Student: The target is a DUF910 family protein from Lactobacillales: METLYDVQQLFKQFGMYIYVGARIYDIELMMIELKKLYEGQLVDRDTYLQARHILQREHRIEESRGKQKGID

The starting nanobody, numbered sequentially along its chain, is: QVQLQESGGGLVQAGGSLRLSCAASGRNFTIPRAGWYRQAPGKEREFVATIRLLGTTNYADSVKGRFTISRDNAKNTVYLQMNSLKPEDTAVYYCAALVVYVIGGSYVGKGSEYWGQGTQVTVSS

Tutor: Every structure and binding effect here is computed rather than measured.

Student: What does leucine in place of Val102, in the binder's CDR3, do?

Tutor: It is predicted to be highly advantageous, and this mutant becomes the working design. Valine has no steady target contact, and leucine only grazes target Met16, which hardly explains the gain. Shifts elsewhere may contribute: binder Tyr107 gains a backbone hydrogen bond with target Tyr19, though it loses its bond to target Glu33.

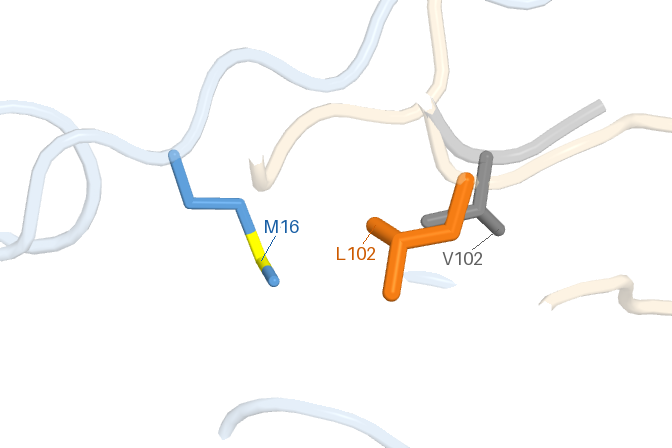
Leucine (orange) in place of Val102 (gray), with target Met16 (blue). Dashes in these pictures mark polar contacts in a single prediction; the text follows the consensus of the predictions, so the two can differ.

Student: And leucine in place of Tyr107, with proline in place of Gly109?

Tutor: That mutant comes out far behind in the prediction. Tyr107 pairs its backbone with target Tyr17 and Tyr19 and rests against target Leu29 and Glu33, while Gly109 also bonds to Tyr19. Both replacements barely reach the target. Proline lacks a backbone NH and leucine a ring, so either could be responsible.

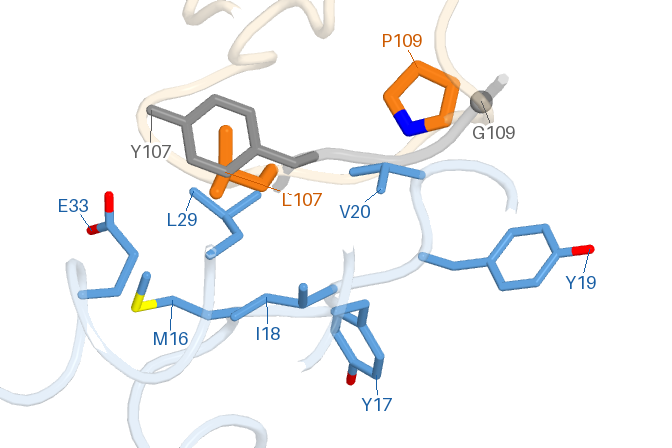
Leucine and proline in place of Tyr107 and Gly109, with target Tyr17, Tyr19, Leu29 and Glu33.

Student: What about tyrosine in place of Gly105 and tryptophan in place of Val108, also in CDR3?

Tutor: Together they are predicted to be damaging. Position 105 still only skims the target, while tryptophan extends valine's packing on target Tyr17 to Tyr19. These contacts don't explain the setback.

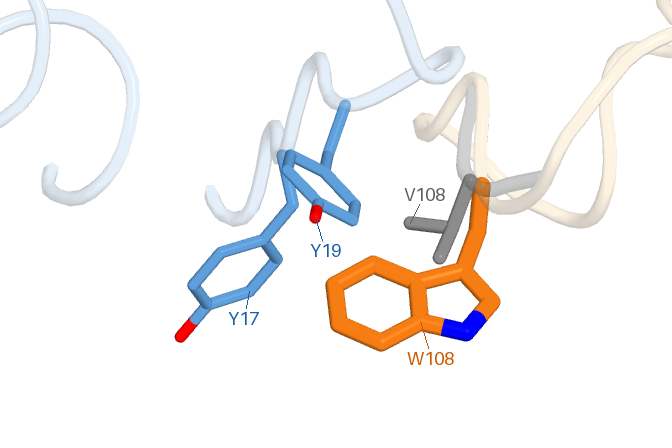
Tryptophan in place of Val108, with target Tyr17 and Tyr19.

Student: How does phenylalanine in place of Pro32, in CDR1, fare?

Tutor: The prediction puts it far behind the working design. Proline sits against target Tyr25; phenylalanine also reaches target Val20 and Leu29, but binder Arg33 and Arg52 lose their packing on Tyr25. The bulky ring may displace its neighbours, or the loop may need proline's rigidity.

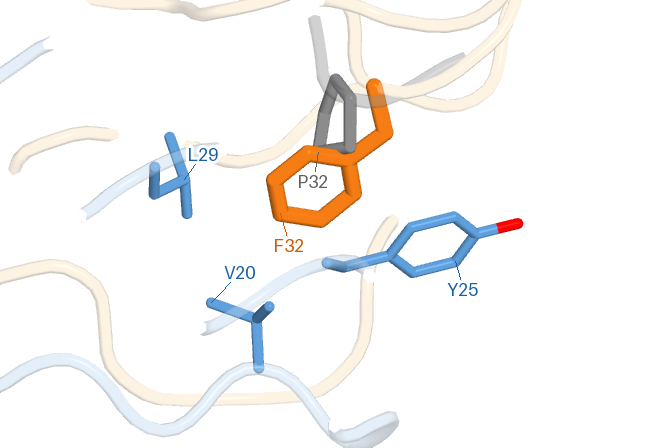
Phenylalanine in place of Pro32, with target Val20, Tyr25 and Leu29.

Student: In CDR2, what about leucine in place of Arg52 and isoleucine in place of Leu53?

Tutor: The pair is predicted to be severely damaging. Arginine's salt bridges to target Glu28 and Glu63 disappear, along with its packing on target Tyr25. Isoleucine gains a backbone hydrogen bond to Glu28 but loses target Leu29. Removing a positive charge from this acidic patch is a plausible cause, though neither mutation is isolated.

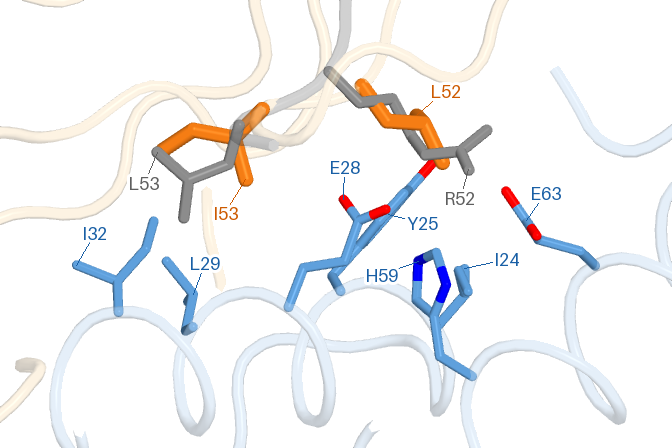
Leucine and isoleucine in place of Arg52 and Leu53, with target Tyr25, Glu28, Leu29 and Glu63.

Student: And serine in place of Lys110, in CDR3?

Tutor: It is predicted to be tolerated, with no real change, so lysine stays. Either side chain merely brushes target Val20 and Gly21, suggesting there is little to lose.

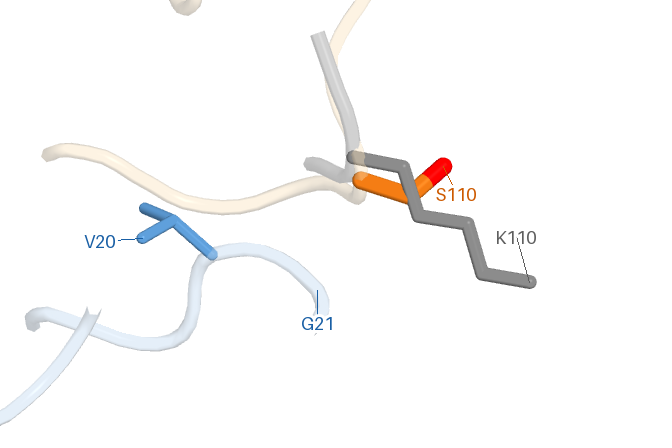
Serine in place of Lys110, with target Val20 and Gly21.

Student: What happens with phenylalanine in place of Tyr107 and tryptophan in place of Lys110?

Tutor: This mutant falls far behind in the prediction. Phenylalanine keeps tyrosine's backbone bonds and packing, and tryptophan settles against target Gly21, which lysine only grazes. The contacts offer no clear cause.

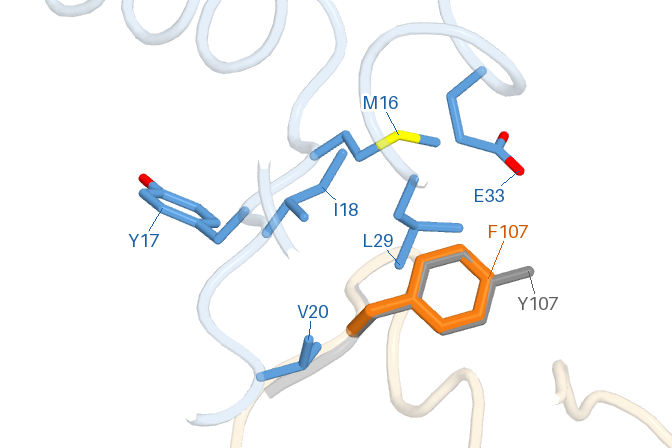
Phenylalanine in place of Tyr107, with target Tyr17, Leu29 and Glu33.

Student: What about glutamate in place of Leu54, in CDR2?

Tutor: It is predicted to be very damaging. Leucine lies against target Glu28, Met31 and Ile32. Glutamate keeps only Glu28, bringing two negative charges together. Repulsion and lost hydrophobic packing probably both count.

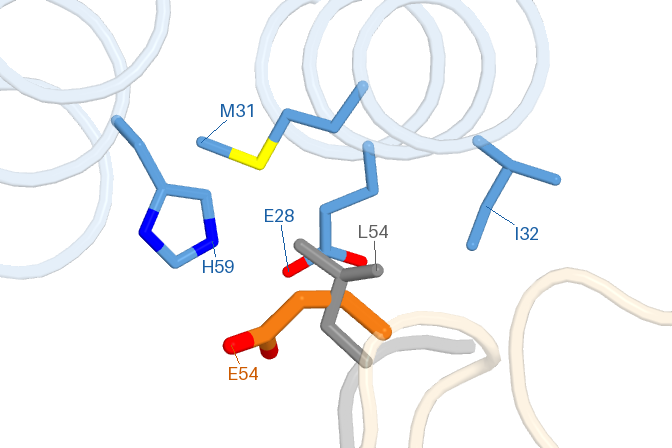
Glutamate in place of Leu54, with target Glu28, Met31 and Ile32.

Student: And asparagine in place of Tyr107?

Tutor: That comes out far behind in the prediction. Asparagine loses the packing against target Leu29 and Glu33 and the backbone bonds with target Tyr17 and Tyr19. Since phenylalanine preserves those bonds, an aromatic ring probably holds the binder's backbone in position to pair.

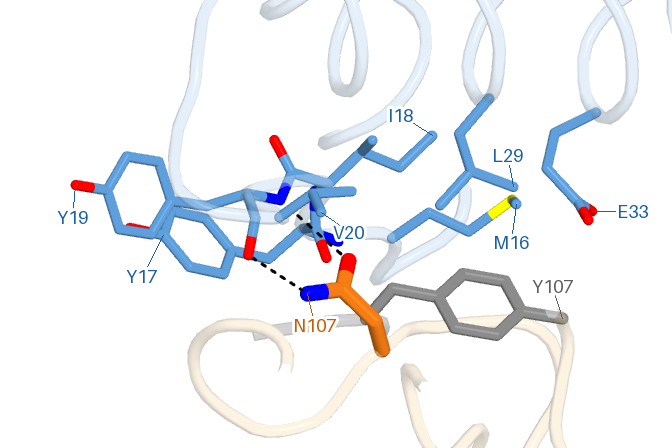
Asparagine in place of Tyr107, with target Tyr17, Tyr19, Leu29 and Glu33.

Student: How about isoleucine in place of Gly104 and threonine in place of Val108?

Tutor: The predicted damage is large. Glycine's faint contact with target Gly15 goes, while threonine rests on target Tyr17 as valine does. Such small differences don't account for it, though CDR3 might need glycine's flexibility or valine's nonpolar surface.

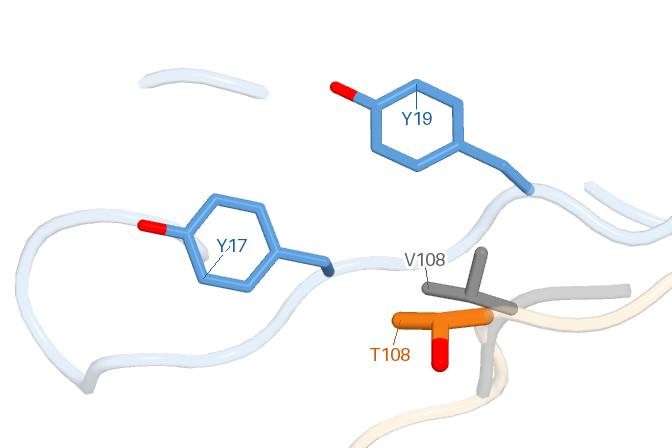
Threonine in place of Val108, with target Tyr17 and Tyr19.

Student: What does glutamate in place of Lys110 do?

Tutor: It comes out level in the prediction and is not kept. Like lysine, it scarcely meets target Val20 and Gly21, so charge seems unimportant here.

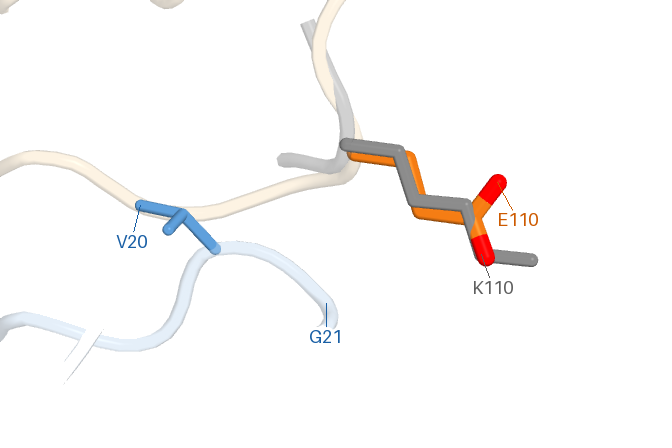
Glutamate in place of Lys110, with target Val20 and Gly21.

Student: And leucine in place of both Val100 and Tyr107, in CDR3?

Tutor: That is predicted to be strongly damaging. In the working design, Val100 leans on target Val20 and Tyr107 pairs with the target's backbone. The mutant cannot be placed reliably on the target, so its contacts are unknown.

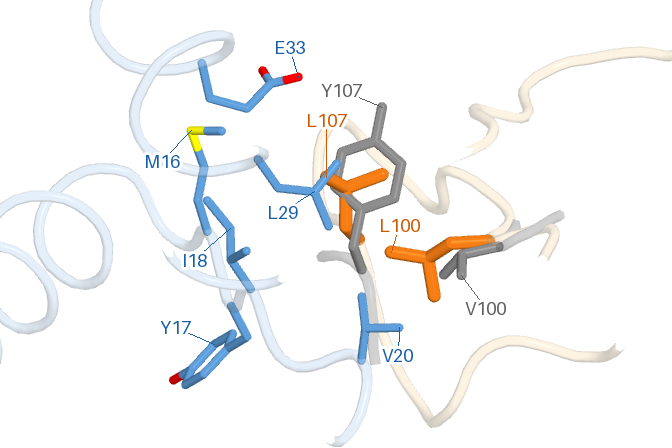
Leucine in place of both Val100 and Tyr107, with target Tyr17, Val20, Leu29 and Glu33.

Student: What about asparagine in place of Arg33, in CDR1, with phenylalanine in place of Tyr107?

Tutor: This mutant comes out ahead in the prediction, and both mutations join the working design. Asparagine keeps arginine's hydrogen bond and packing with target Tyr25, bonds to the backbone of target Gly70 and Ile71, and packs against Ile71. Binder Tyr37, Phe47 and Thr50 also engage this C-terminal tail, perhaps because the shorter side chain leaves it room. Phenylalanine again keeps tyrosine's contacts. That casts suspicion on tryptophan at 110 in the earlier pair, though neither mutant separates its mutations.

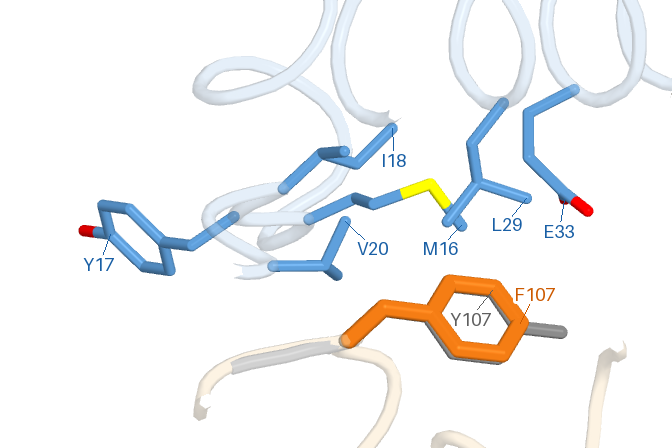
Phenylalanine in place of Tyr107, with target Tyr17, Leu29 and Glu33.

Student: And leucine in place of Asn33, with proline in place of Gly111 in CDR3?

Tutor: They are predicted to be advantageous, and both are carried forward. Leucine gives up asparagine's hydrogen bonds but still packs against target Tyr25 and Ile71, suitable partners for a nonpolar side chain. Binder Tyr37 gains packing on Ile71 and binder Asn58 on target Gln68, while binder Phe47 and Thr50 lose their tail contacts. Proline, like glycine, only grazes target Val20, but it may stiffen the loop. Either mutation could supply the gain.

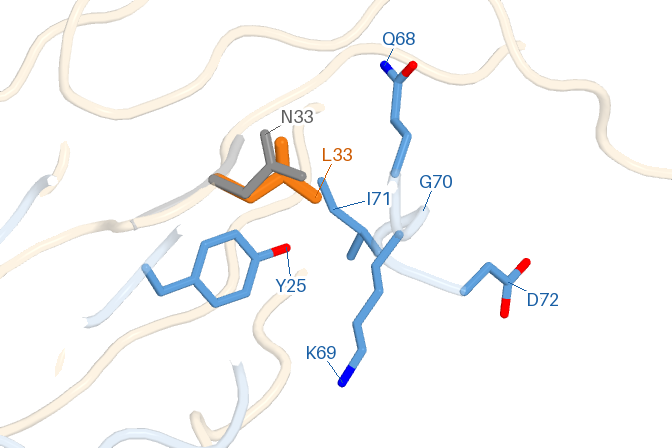
Leucine in place of Asn33, with target Tyr25, Gln68, Gly70 and Ile71.

Student: What about arginine in place of Leu33 and isoleucine in place of Val100?

Tutor: The prediction leaves that mutant far behind. Arginine keeps the packing on target Tyr25 and Ile71 and adds a hydrogen bond to Tyr25, and isoleucine still meets target Val20. Binder Asn58 loses target Gln68, but that seems too little to explain the drop.

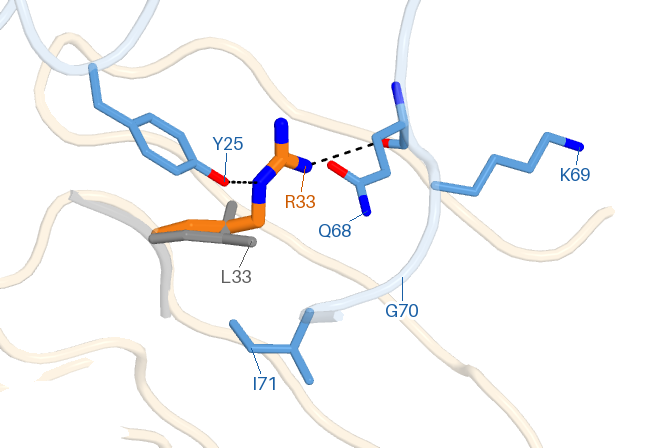
Arginine in place of Leu33, with target Tyr25, Gln68 and Ile71.

Student: And threonine in place of Arg52, with valine in place of Leu54?

Tutor: These are predicted to be damaging. Threonine loses arginine's salt bridges and packing, barely reaching target Glu28, while valine keeps target Glu28 and Met31 but loses Ile32. Both may be too short for this helix surface.

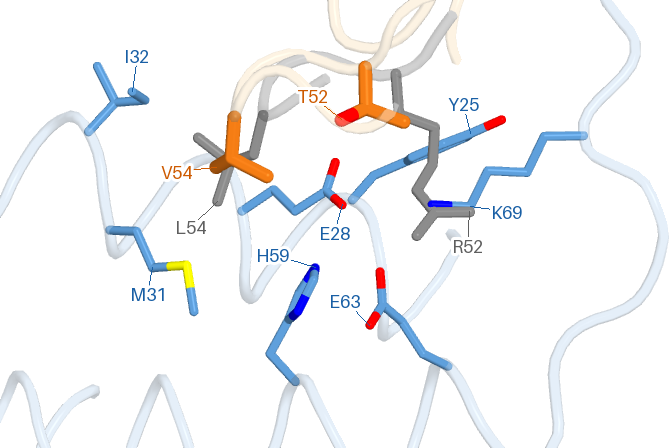
Threonine and valine in place of Arg52 and Leu54, with target Glu28, Met31, Ile32 and Glu63.

Student: Which design ranks highest overall?

Tutor: The one with leucine in place of both Arg33 and Val102, phenylalanine in place of Tyr107 and proline in place of Gly111. It comes out far ahead of the start in the prediction, with a confidently modelled interface.

Its sequence is: QVQLQESGGGLVQAGGSLRLSCAASGRNFTIPLAGWYRQAPGKEREFVATIRLLGTTNYADSVKGRFTISRDNAKNTVYLQMNSLKPEDTAVYYCAALVVYLIGGSFVGKPSEYWGQGTQVTVSS

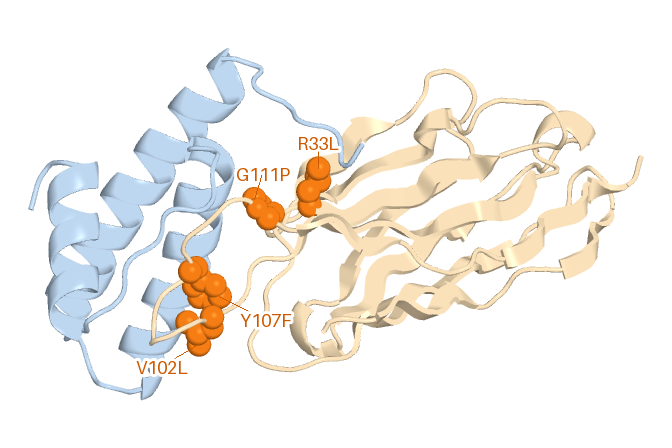
The final complex, with the target pale blue, the binder pale orange and the side chains that differ from the start as orange spheres.

Student: So what does this target want from a binder?

Tutor: In CDR3, the predictions favor an aromatic residue at 107 against target Leu29 and Glu33, with the backbone at 107 and Gly109 pairing along target Tyr17 and Tyr19. In CDR2, they favor positively charged Arg52 between target Glu28 and Glu63, and leucines at 53 and 54 over target Leu29, Met31 and Ile32. In CDR1, they favor compact Pro32 on target Tyr25. Leucine is preferred to valine at 102, and leucine at 33, spanning target Tyr25 and Ile71, does well together with proline at 111.

They disfavor a negative charge at 54, a bulky ring at 32 and losing the ring at 107. Paired mutations also argue, less certainly, against shortening Arg52 or enlarging Val100. Binder position 110 accepts lysine, serine or glutamate, but tryptophan there is suspect.